# Substitutions in a nanobody against a DUF302 domain-containing protein

An arginine stood on a loop of the target, a DUF302 domain-containing protein, at a site it shared with aromatic helix residues and strand isoleucines.

Target sequence: MEALDLLKRFDDLIKSIEIIEYNEEERVSKLKIRVLLFDNSILWVREVKIREKLIAYSYYWLRSNGKIIIGWDNAPHHREISTFPHHKHVGKNIEPSHETNLEDVLEFIHSFYFE

Starting nanobody: EVQLVESGGGLVQPGGSLTLSCAASGSDVDFPWMAWYRQAPGKKRELVAEILGDITKNYMDSVKGRFTISRDNAKNSVYLQMNSLRAEDTAVYYCAAKELNSSGEPEEHWGQGTLVTVSS

Backbone model:
């Protein structure tokens, strides 16, 4: 599972990993992971792949109390955004964001703390 | 509009203790990273202690075992407990915090500083 191998490369950020859902039917895979970070913040990882192509994603970085720090997803609900369907949630705001993957998210969090 | 206000600085004898406080004001002040820096005259500003999230704490080597950083989210405050103070700890101490701005970019906030003098 690519997501787990990638998470292992960022083990300085990660306290624990909990797989909530993993389904693979035909050429469709669905993944939901709860990642507890070293500071007790949480990263929710949701991915849907068809023939190993990521078609839907949701990556949400939360404080321990559930407040959103930042989230990236491509749910097609914000047609007004210049990067549609890709966007990010910063607190309660919705902002443009280019297509994002889990490595980008982990690099972002790592750089927030260590750069 | 975030403001960080330090307090608790003063004059103390070697071996003494002080508690520095940093109160954050503004609307929803919940920072993933908060820290204390210090700057002695003629020297560069240096990181003294940091707290990441609620529990992860790091210290510069010369203050380990003597200083403790903590936070109280109910009071929107971060603290630096300084024990066994030495003359070399004399500096202006600054509170810092890091969050994401409305565009999702990192933004740092700094207080005005509080002077700590360790002298007989």
């Amino acid at each position: 599972m690519e997501a787990l191998d990638l998470l292992k490369r960022f083990d300085d950020l990660i306290k624990s990993i909990e797989i909530i859902e993993y389904n693979e039917e035909e050429r469709v895979s669905k993944l939901k992971i709860r990642v507890l970070l070293f500071d007790n913040s949480i990263l929710w990882v949701r991915e849907v792949k068809i023939r190993e192509k990521l078609i839907a994603y949701s990556y949400y970085w939360l404080r321990s109390n559930g407040k959103i720090i930042i989230g990236w997803d491509n749910a097609p609900h914000h047609r007004e955004i210049s990067t549609f369907p890709h966007h990010k949630h910063v607190g309660k705001n919705i902002e443009p964001s280019h297509e994002t993957n889990l490595e980008d998210v982990l690099e972002f969090i790592h750089s927030f703390y260590f750069e | 509009e975030v403001q960080l206000v330090e307090s608790g600085g003063g004059l103390v004898q070697p071996g003494g203790s002080l508690t520095l406080s940093c109160a954050a004001s503004g609307s929803d002040v919940d920072f993933p990273w908060m820290a204390w820096y210090r700057q002695a005259p003629g020297k560069k500003r240096e990181l003294v202690a940091e707290i990441l999230g609620d529990i992860t704490k790091n210290y510069m080597d010369s203050v380990k075992g003597r200083f403790t950083i903590s936070r109280d989210n109910a009071k929107n405050s971060v603290y630096l407990q300084m024990n066994s103070l030495r003359a070399e700890d004399t500096a202006v101490y600054y509170c810092a915090a890091k969050e994401l701005n409305s565009s999702g970019e990192p933004e740092e906030h700094w207080g005005q500083g509080t002077l700590v003098t360790v002298s007989s």

Every structure and change in binding here was computed, not measured. Residues are numbered sequentially along each chain, without an antibody scheme. Each variant was built from, and compared with, the best design so far, called the incumbent.

## G53W, T56I and K98M

Following G53W and T56I in CDR2 and K98M in CDR3, the complex showed greatly impaired predicted binding. T56 and K98 had lain against target F38 and F112, respectively, each hydrogen-bonding to its partner's backbone. Neither new side chain could donate such a bond, and tryptophan added bulk, but the variant could not be placed reliably and the cause stayed open.

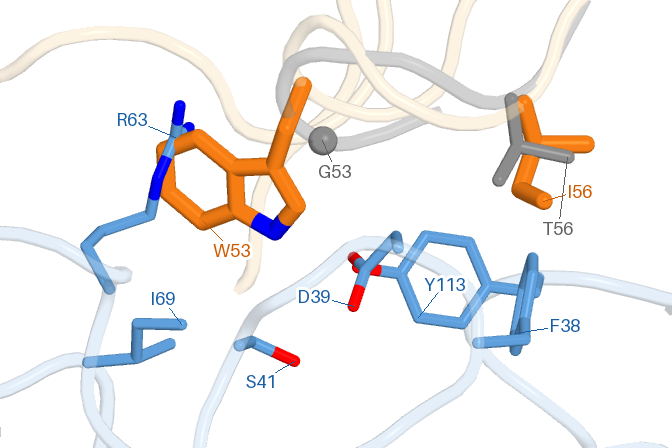
G53W and T56I, overlaid on the incumbent's pose near target F38, D39, R63 and Y113, with old side chains gray, new ones orange and target residues blue. Throughout, dashed lines are the polar contacts of just the one model drawn; the description keeps to bonds found in a majority of the models.

## I55K

Judged against the incumbent, I55K in CDR2 conferred much weaker predicted binding. Isoleucine had rested against target N40, which lysine only grazed, and binder D30 lost its salt bridge to target R63. A flexible, charged side chain may have seated this loop less well than a branched hydrocarbon.

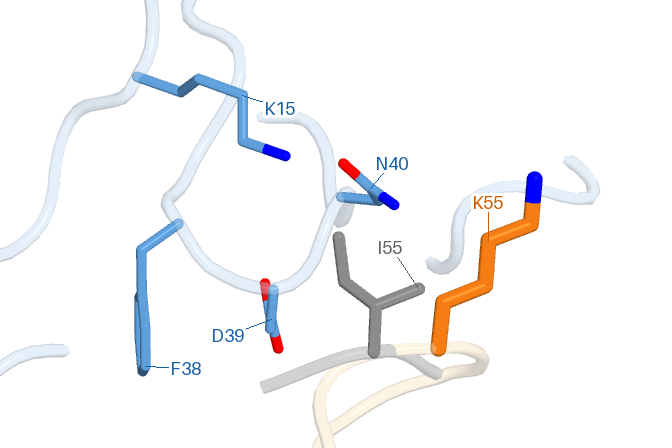
I55K beside target K15, F38, D39 and N40.

## L52K

For the L52K variant, the computed strength of binding grew. Lysine kept this CDR2 position's contacts with target F38 and Y113 and added a hydrogen bond to the Y113 backbone. Binder D30 also gained a hydrogen bond to target N65, and binder I55 reached target D39. An unbranched chain may have fitted the aromatic rings more easily than leucine. This variant became the incumbent.

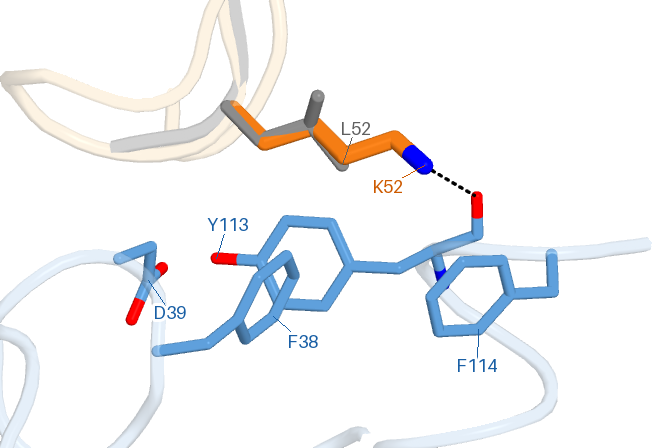
L52K with target F38, D39, Y113 and F114.

## N101R

With N101R in CDR3, the nanobody was predicted to bind far more loosely. Asparagine had only brushed target V90, arginine found no lasting partner, and the bond from binder D30 to target N65 disappeared. These small changes did not explain so large a drop.

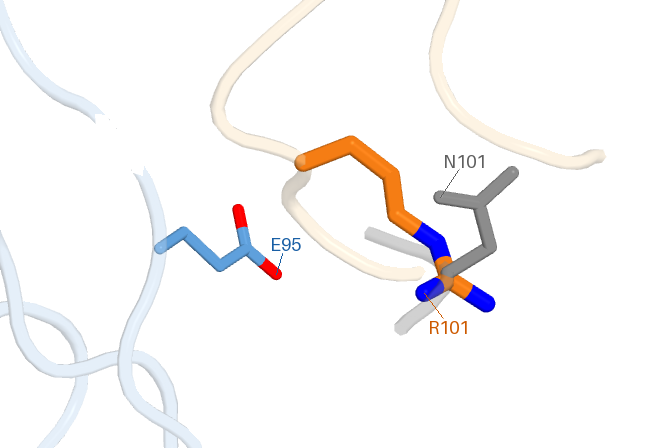
N101R near target E95, with the incumbent overlaid on the variant's pose.

## K52L and D54E

Following K52L and D54E in CDR2, modelled binding was severely impaired. Leucine gave up the hydrogen bond to target Y113. Binder D54 had formed a salt bridge with target R63 and hydrogen bonds with target S64 and the D39 backbone, whereas the longer glutamate merely skimmed D39 and S64. Undoing L52K probably contributed, leaving glutamate's share uncertain.

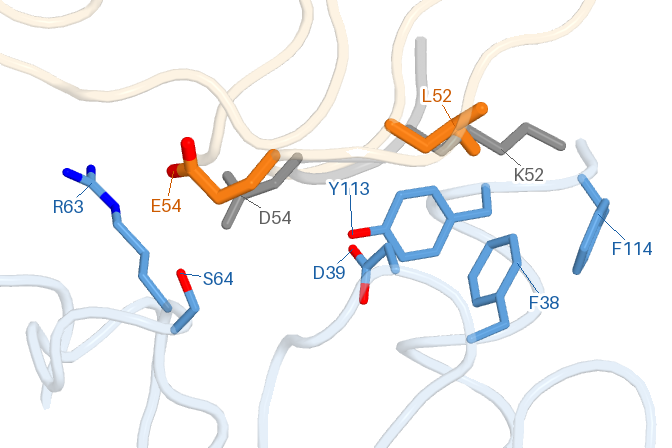
K52L and D54E among target F38, D39, R63, S64 and Y113.

## D54E, I55Q and L100F

Against the incumbent, D54E, I55Q and L100F conferred diminished predicted binding. In CDR2, E54 again lacked aspartate's polar bonds, and Q55 hardly met target N40. In CDR3, F100 retained leucine's hydrophobic contacts with target I69, I70, F108 and F112 and also reached W61. The CDR2 losses may have dominated, but phenylalanine was not tested alone.

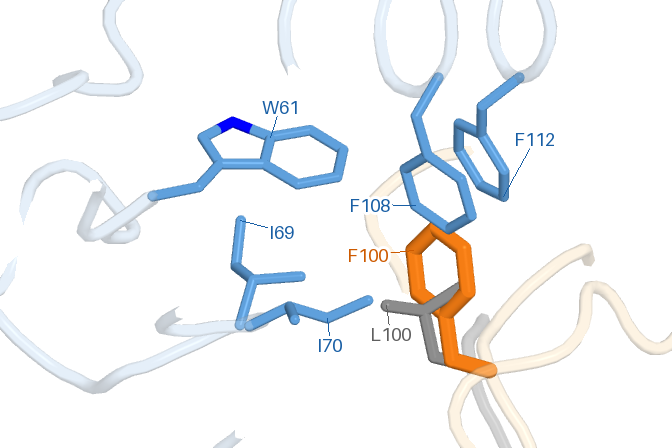
L100F against target W61, I69, I70, F108 and F112.

## W33M, L100T and S103F

For the variant with W33M in CDR1 and L100T and S103F in CDR3, predicted binding strength shrank sharply. No dependable pose emerged. W33 had only grazed target F112, and S103 had made a backbone hydrogen bond to target K88. Small, polar threonine plausibly suited leucine's hydrophobic patch poorly, although any of the substitutions could have contributed.

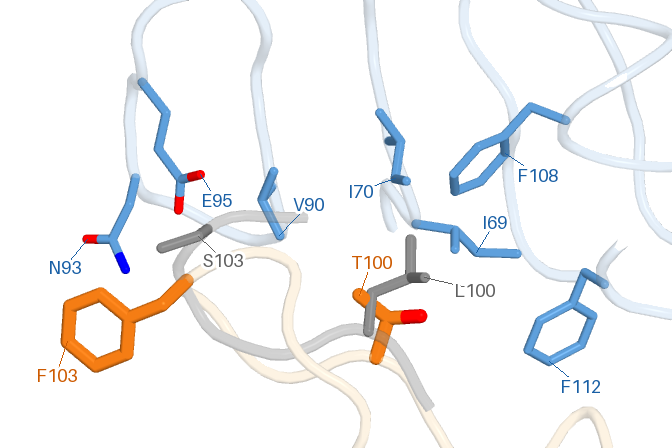
L100T and S103F near target I69, I70, E95, F108 and F112.

## D28E and S103I

With D28E in CDR1 and S103I in CDR3, the nanobody was expected to bind much like the incumbent. Position 28 stayed at the fringe of target K67. I103 added contact with target E95 and kept the hydrogen bond to target K88, which used the binder's backbone and so did not require serine. Neither substitution was carried forward.

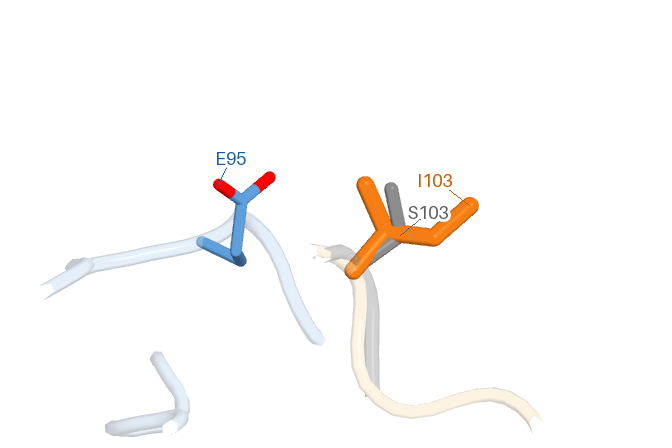
S103I beside target E95.

## D30Y, F31Y and D54Y

Following D30Y and F31Y in CDR1 and D54Y in CDR2, the complex showed far poorer computed binding. Y30 lay against target R63 and I69 and hydrogen-bonded to target D39 and Y113, while the other tyrosines found no stable partners. Both aspartates' salt bridges to R63 vanished, as did binder T56's hold on target F38. New contacts, including a salt bridge from binder E105 to target K88, apparently could not compensate.

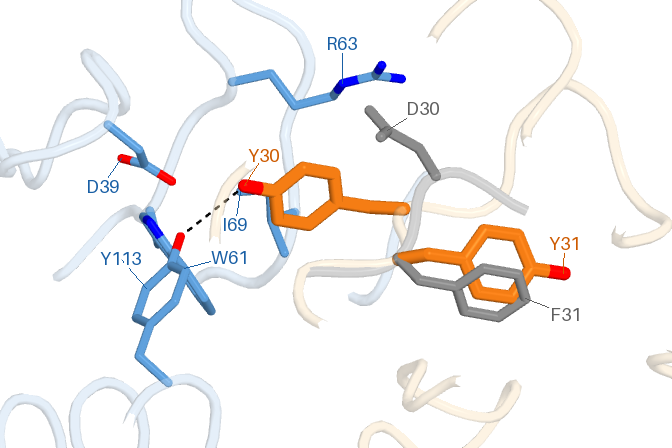
D30Y and F31Y near target D39, R63, I69 and Y113, with the incumbent overlaid on the variant's pose.

## F31D, W33V and K52H

Relative to the incumbent, F31D, W33V and K52H conferred greatly diminished predicted binding. In CDR1, D31 lost a faint contact with target R63, while V33 settled against target F112 and Y113. H52 kept target F38 but released Y113, and binder D54 lost its bonds to target D39 and R63. A displaced CDR2 may have outweighed valine's new contacts.

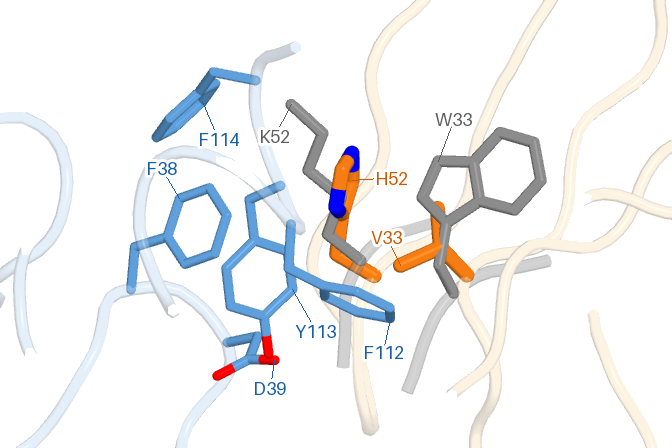
K52H and W33V with target F38, D39, F112 and Y113.

## D30I

For the D30I variant, modelled binding strength fell steeply. Isoleucine still touched target R63 but could form neither aspartate's salt bridge with it nor the hydrogen bond to target N65. Made alone, this substitution suggested that CDR1 needed a complementary charge here, beyond simple contact.

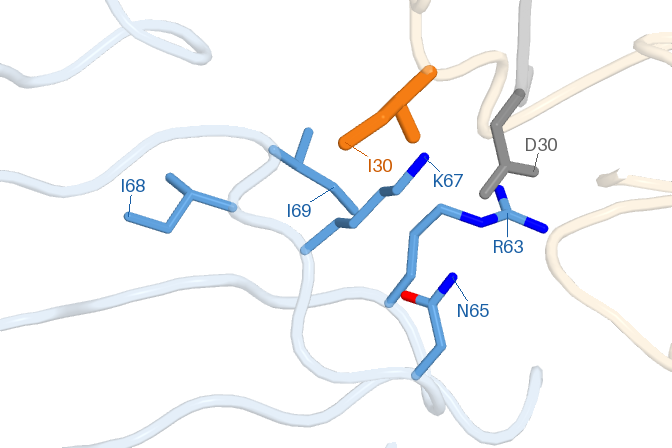
D30I beside target R63, N65, K67 and I69.

## K52A and I55V

With K52A and I55V in CDR2, the nanobody was predicted to bind more tightly. Alanine still met target F38 and Y113, without lysine's hydrogen bond, and valine kept target D39 but left N40. Binder K57 now lay against those same aromatic residues, while binder D54 lost its bonds to target D39, R63 and S64. Smaller side chains may have let the loop resettle. Both substitutions entered the incumbent.

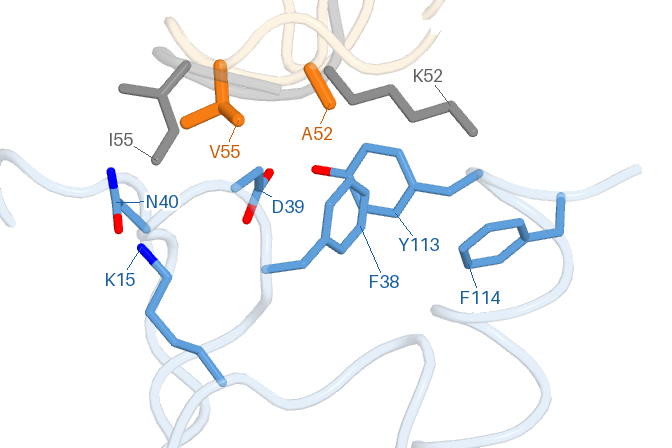
K52A and I55V among target F38, D39, N40 and Y113.

## D30W, D54K and K98Y

Following D30W, D54K and K98Y, one in each CDR, predicted binding was badly impaired. The variant had no trustworthy pose. It removed the acid paired with target R63 and the lysine bonded to the target F112 backbone, and reversed a charge near target D39. Any of these could have been costly.

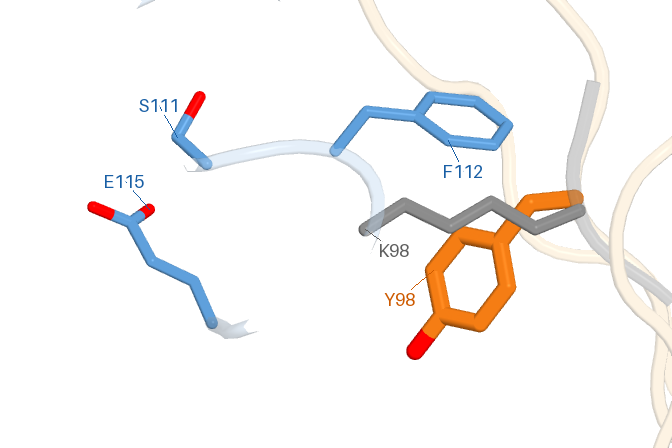
K98Y, overlaid on the incumbent's pose near target S111, F112 and E115.

## D54E, G104S and P106A

Compared with the incumbent, D54E, G104S and P106A conferred far weaker computed binding. The new contacts could not be established. D54 had been only lightly engaged, while in CDR3, P106 had rested on target F112 and G104 had skirted target I70, K88, V90 and F108. Glycine and proline have unusual backbone preferences, so replacing them may have reshaped that loop.

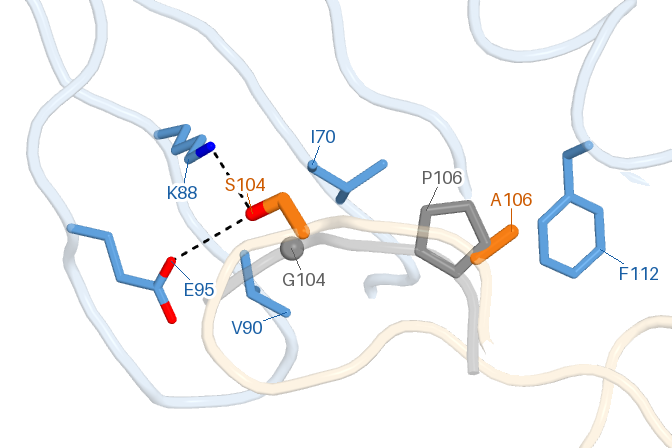
G104S and P106A near target I70, K88, V90 and F112.

## P32F and K57A

For the variant with P32F in CDR1 and K57A in CDR2, expected binding strength shrank greatly. Proline had contacted target F112, and lysine had stretched along target F38, Y113 and F114. With the new pose uncertain, crowding by phenylalanine and loss of lysine's long chain were both possible causes.

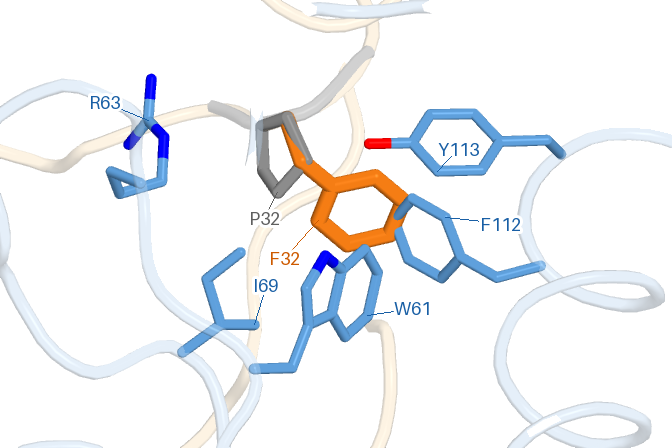
P32F, overlaid on the incumbent's pose among target W61, R63, I69, F112 and Y113.

## F31R, G53N and G104Y

With F31R, G53N and G104Y, spread across the CDRs, the nanobody was modelled as binding much more loosely. No convincing arrangement was found. The F31 backbone had hydrogen-bonded to target R63, so arginine may have brought like charges together. The glycines, near target D39 and I70 respectively, may have had little room for side chains.

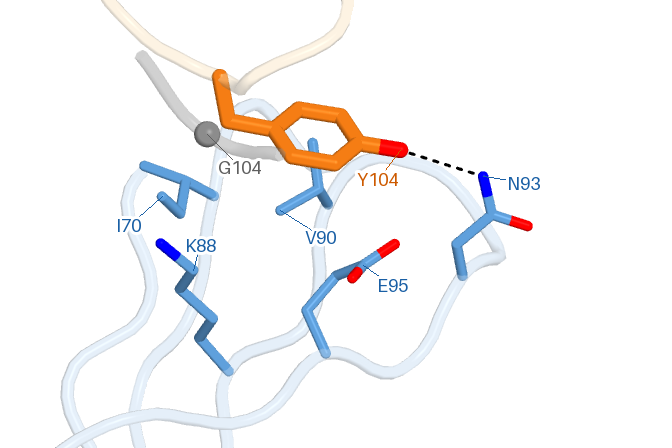
G104Y near target I70, K88, V90, N93 and E95.

## D30V, K57A and E107V

Following D30V, K57A and E107V, the complex showed impaired predicted binding. V30 touched target R63 without a salt bridge, echoing D30I, and A57 lost lysine's aromatic partners. Position 107 in CDR3 had no persistent contact before or after. Binder D54 and T56 regained hydrogen bonds to target S64 and F38, perhaps cushioning the loss.

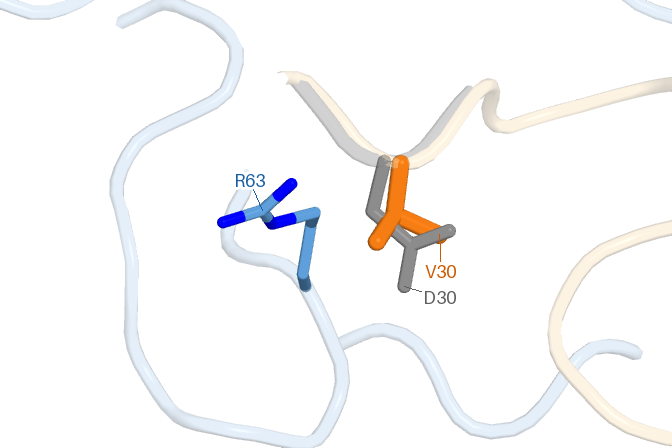
D30V beside target R63.

## A52L

Judged against the incumbent, A52L conferred sharply diminished modelled binding. Both side chains met target F38 and Y113, but with leucine, binder K57 lost those residues and binder W33 lost Y113. The branched side chain may have held its neighbors away. Binder D54 recovered its bonds to target R63 and S64, evidently without making up the difference.

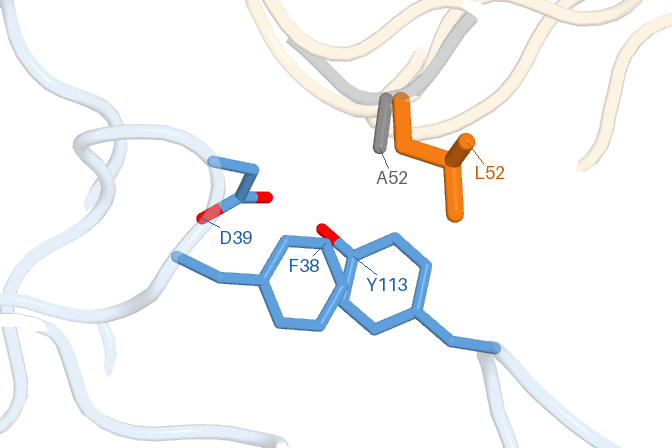
A52L against target F38, D39 and Y113.

## V55I, E99G and S103R

For the variant with V55I in CDR2 and E99G and S103R in CDR3, predicted binding strength grew. Isoleucine regained target N40, position 99 still only grazed target F112, and R103 kept the backbone bond to target K88. Binder P32 gained target I69 and Y113, and binder T56 bonded to target F38 again, although binder K57 left F38 and Y113. The loops may have seated better overall, but no single substitution could be credited. All were kept.

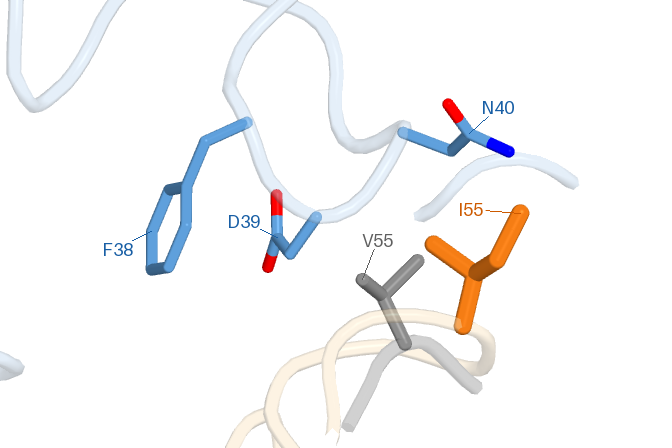
V55I beside target F38, D39 and N40.

## The design with L52A, E99G and S103R

That variant was the best overall, with far stronger predicted binding than the start. Because position 55 had returned to isoleucine, its net substitutions were L52A, E99G and S103R.

Final nanobody: EVQLVESGGGLVQPGGSLTLSCAASGSDVDFPWMAWYRQAPGKKRELVAEIAGDITKNYMDSVKGRFTISRDNAKNSVYLQMNSLRAEDTAVYYCAAKGLNSRGEPEEHWGQGTLVTVSS

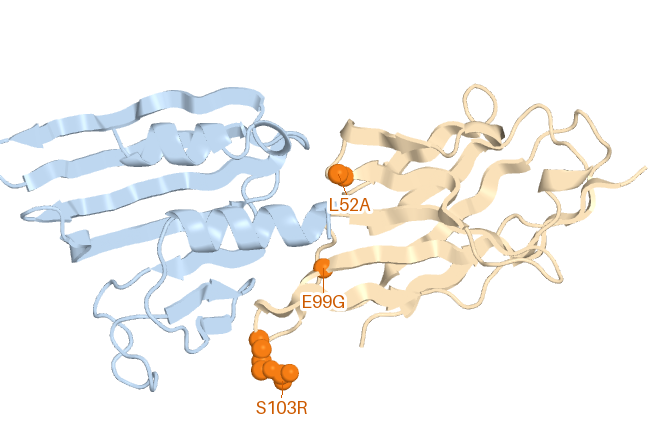
The final complex, with the target pale blue, the binder pale orange and the L52A, E99G and S103R side chains as orange spheres.

## What the predictions favored

The predictions favored an aspartate at binder position 30, paired with target R63, alongside broad coverage of the target's hydrophobic surface. Binder L100 covered target I69, I70, F108 and F112, and binder prolines 32 and 106 also met F112. Binder T56 and K98 supplied hydrogen bonds to the target backbone at F38 and F112. Apart from D30, these residues were replaced only in combinations, so their individual importance remained an inference.

Facing target F38 and Y113, binder position 52 did best with a small alanine, and unbranched lysine also outperformed leucine. Position 55 suited isoleucine or valine beside target D39 and N40. Position 103 bonded through its backbone and accommodated serine, isoleucine or arginine.

The clearest things to avoid were a hydrophobic residue at binder position 30, leucine at 52, lysine at 55 and arginine at 101. Combinations replacing binder G53, D54 or G104 also fared poorly. Extra contacts alone did not ensure better predicted binding, which seemed to depend on keeping the arginine paired while the loops lay close against the target's aromatic residues.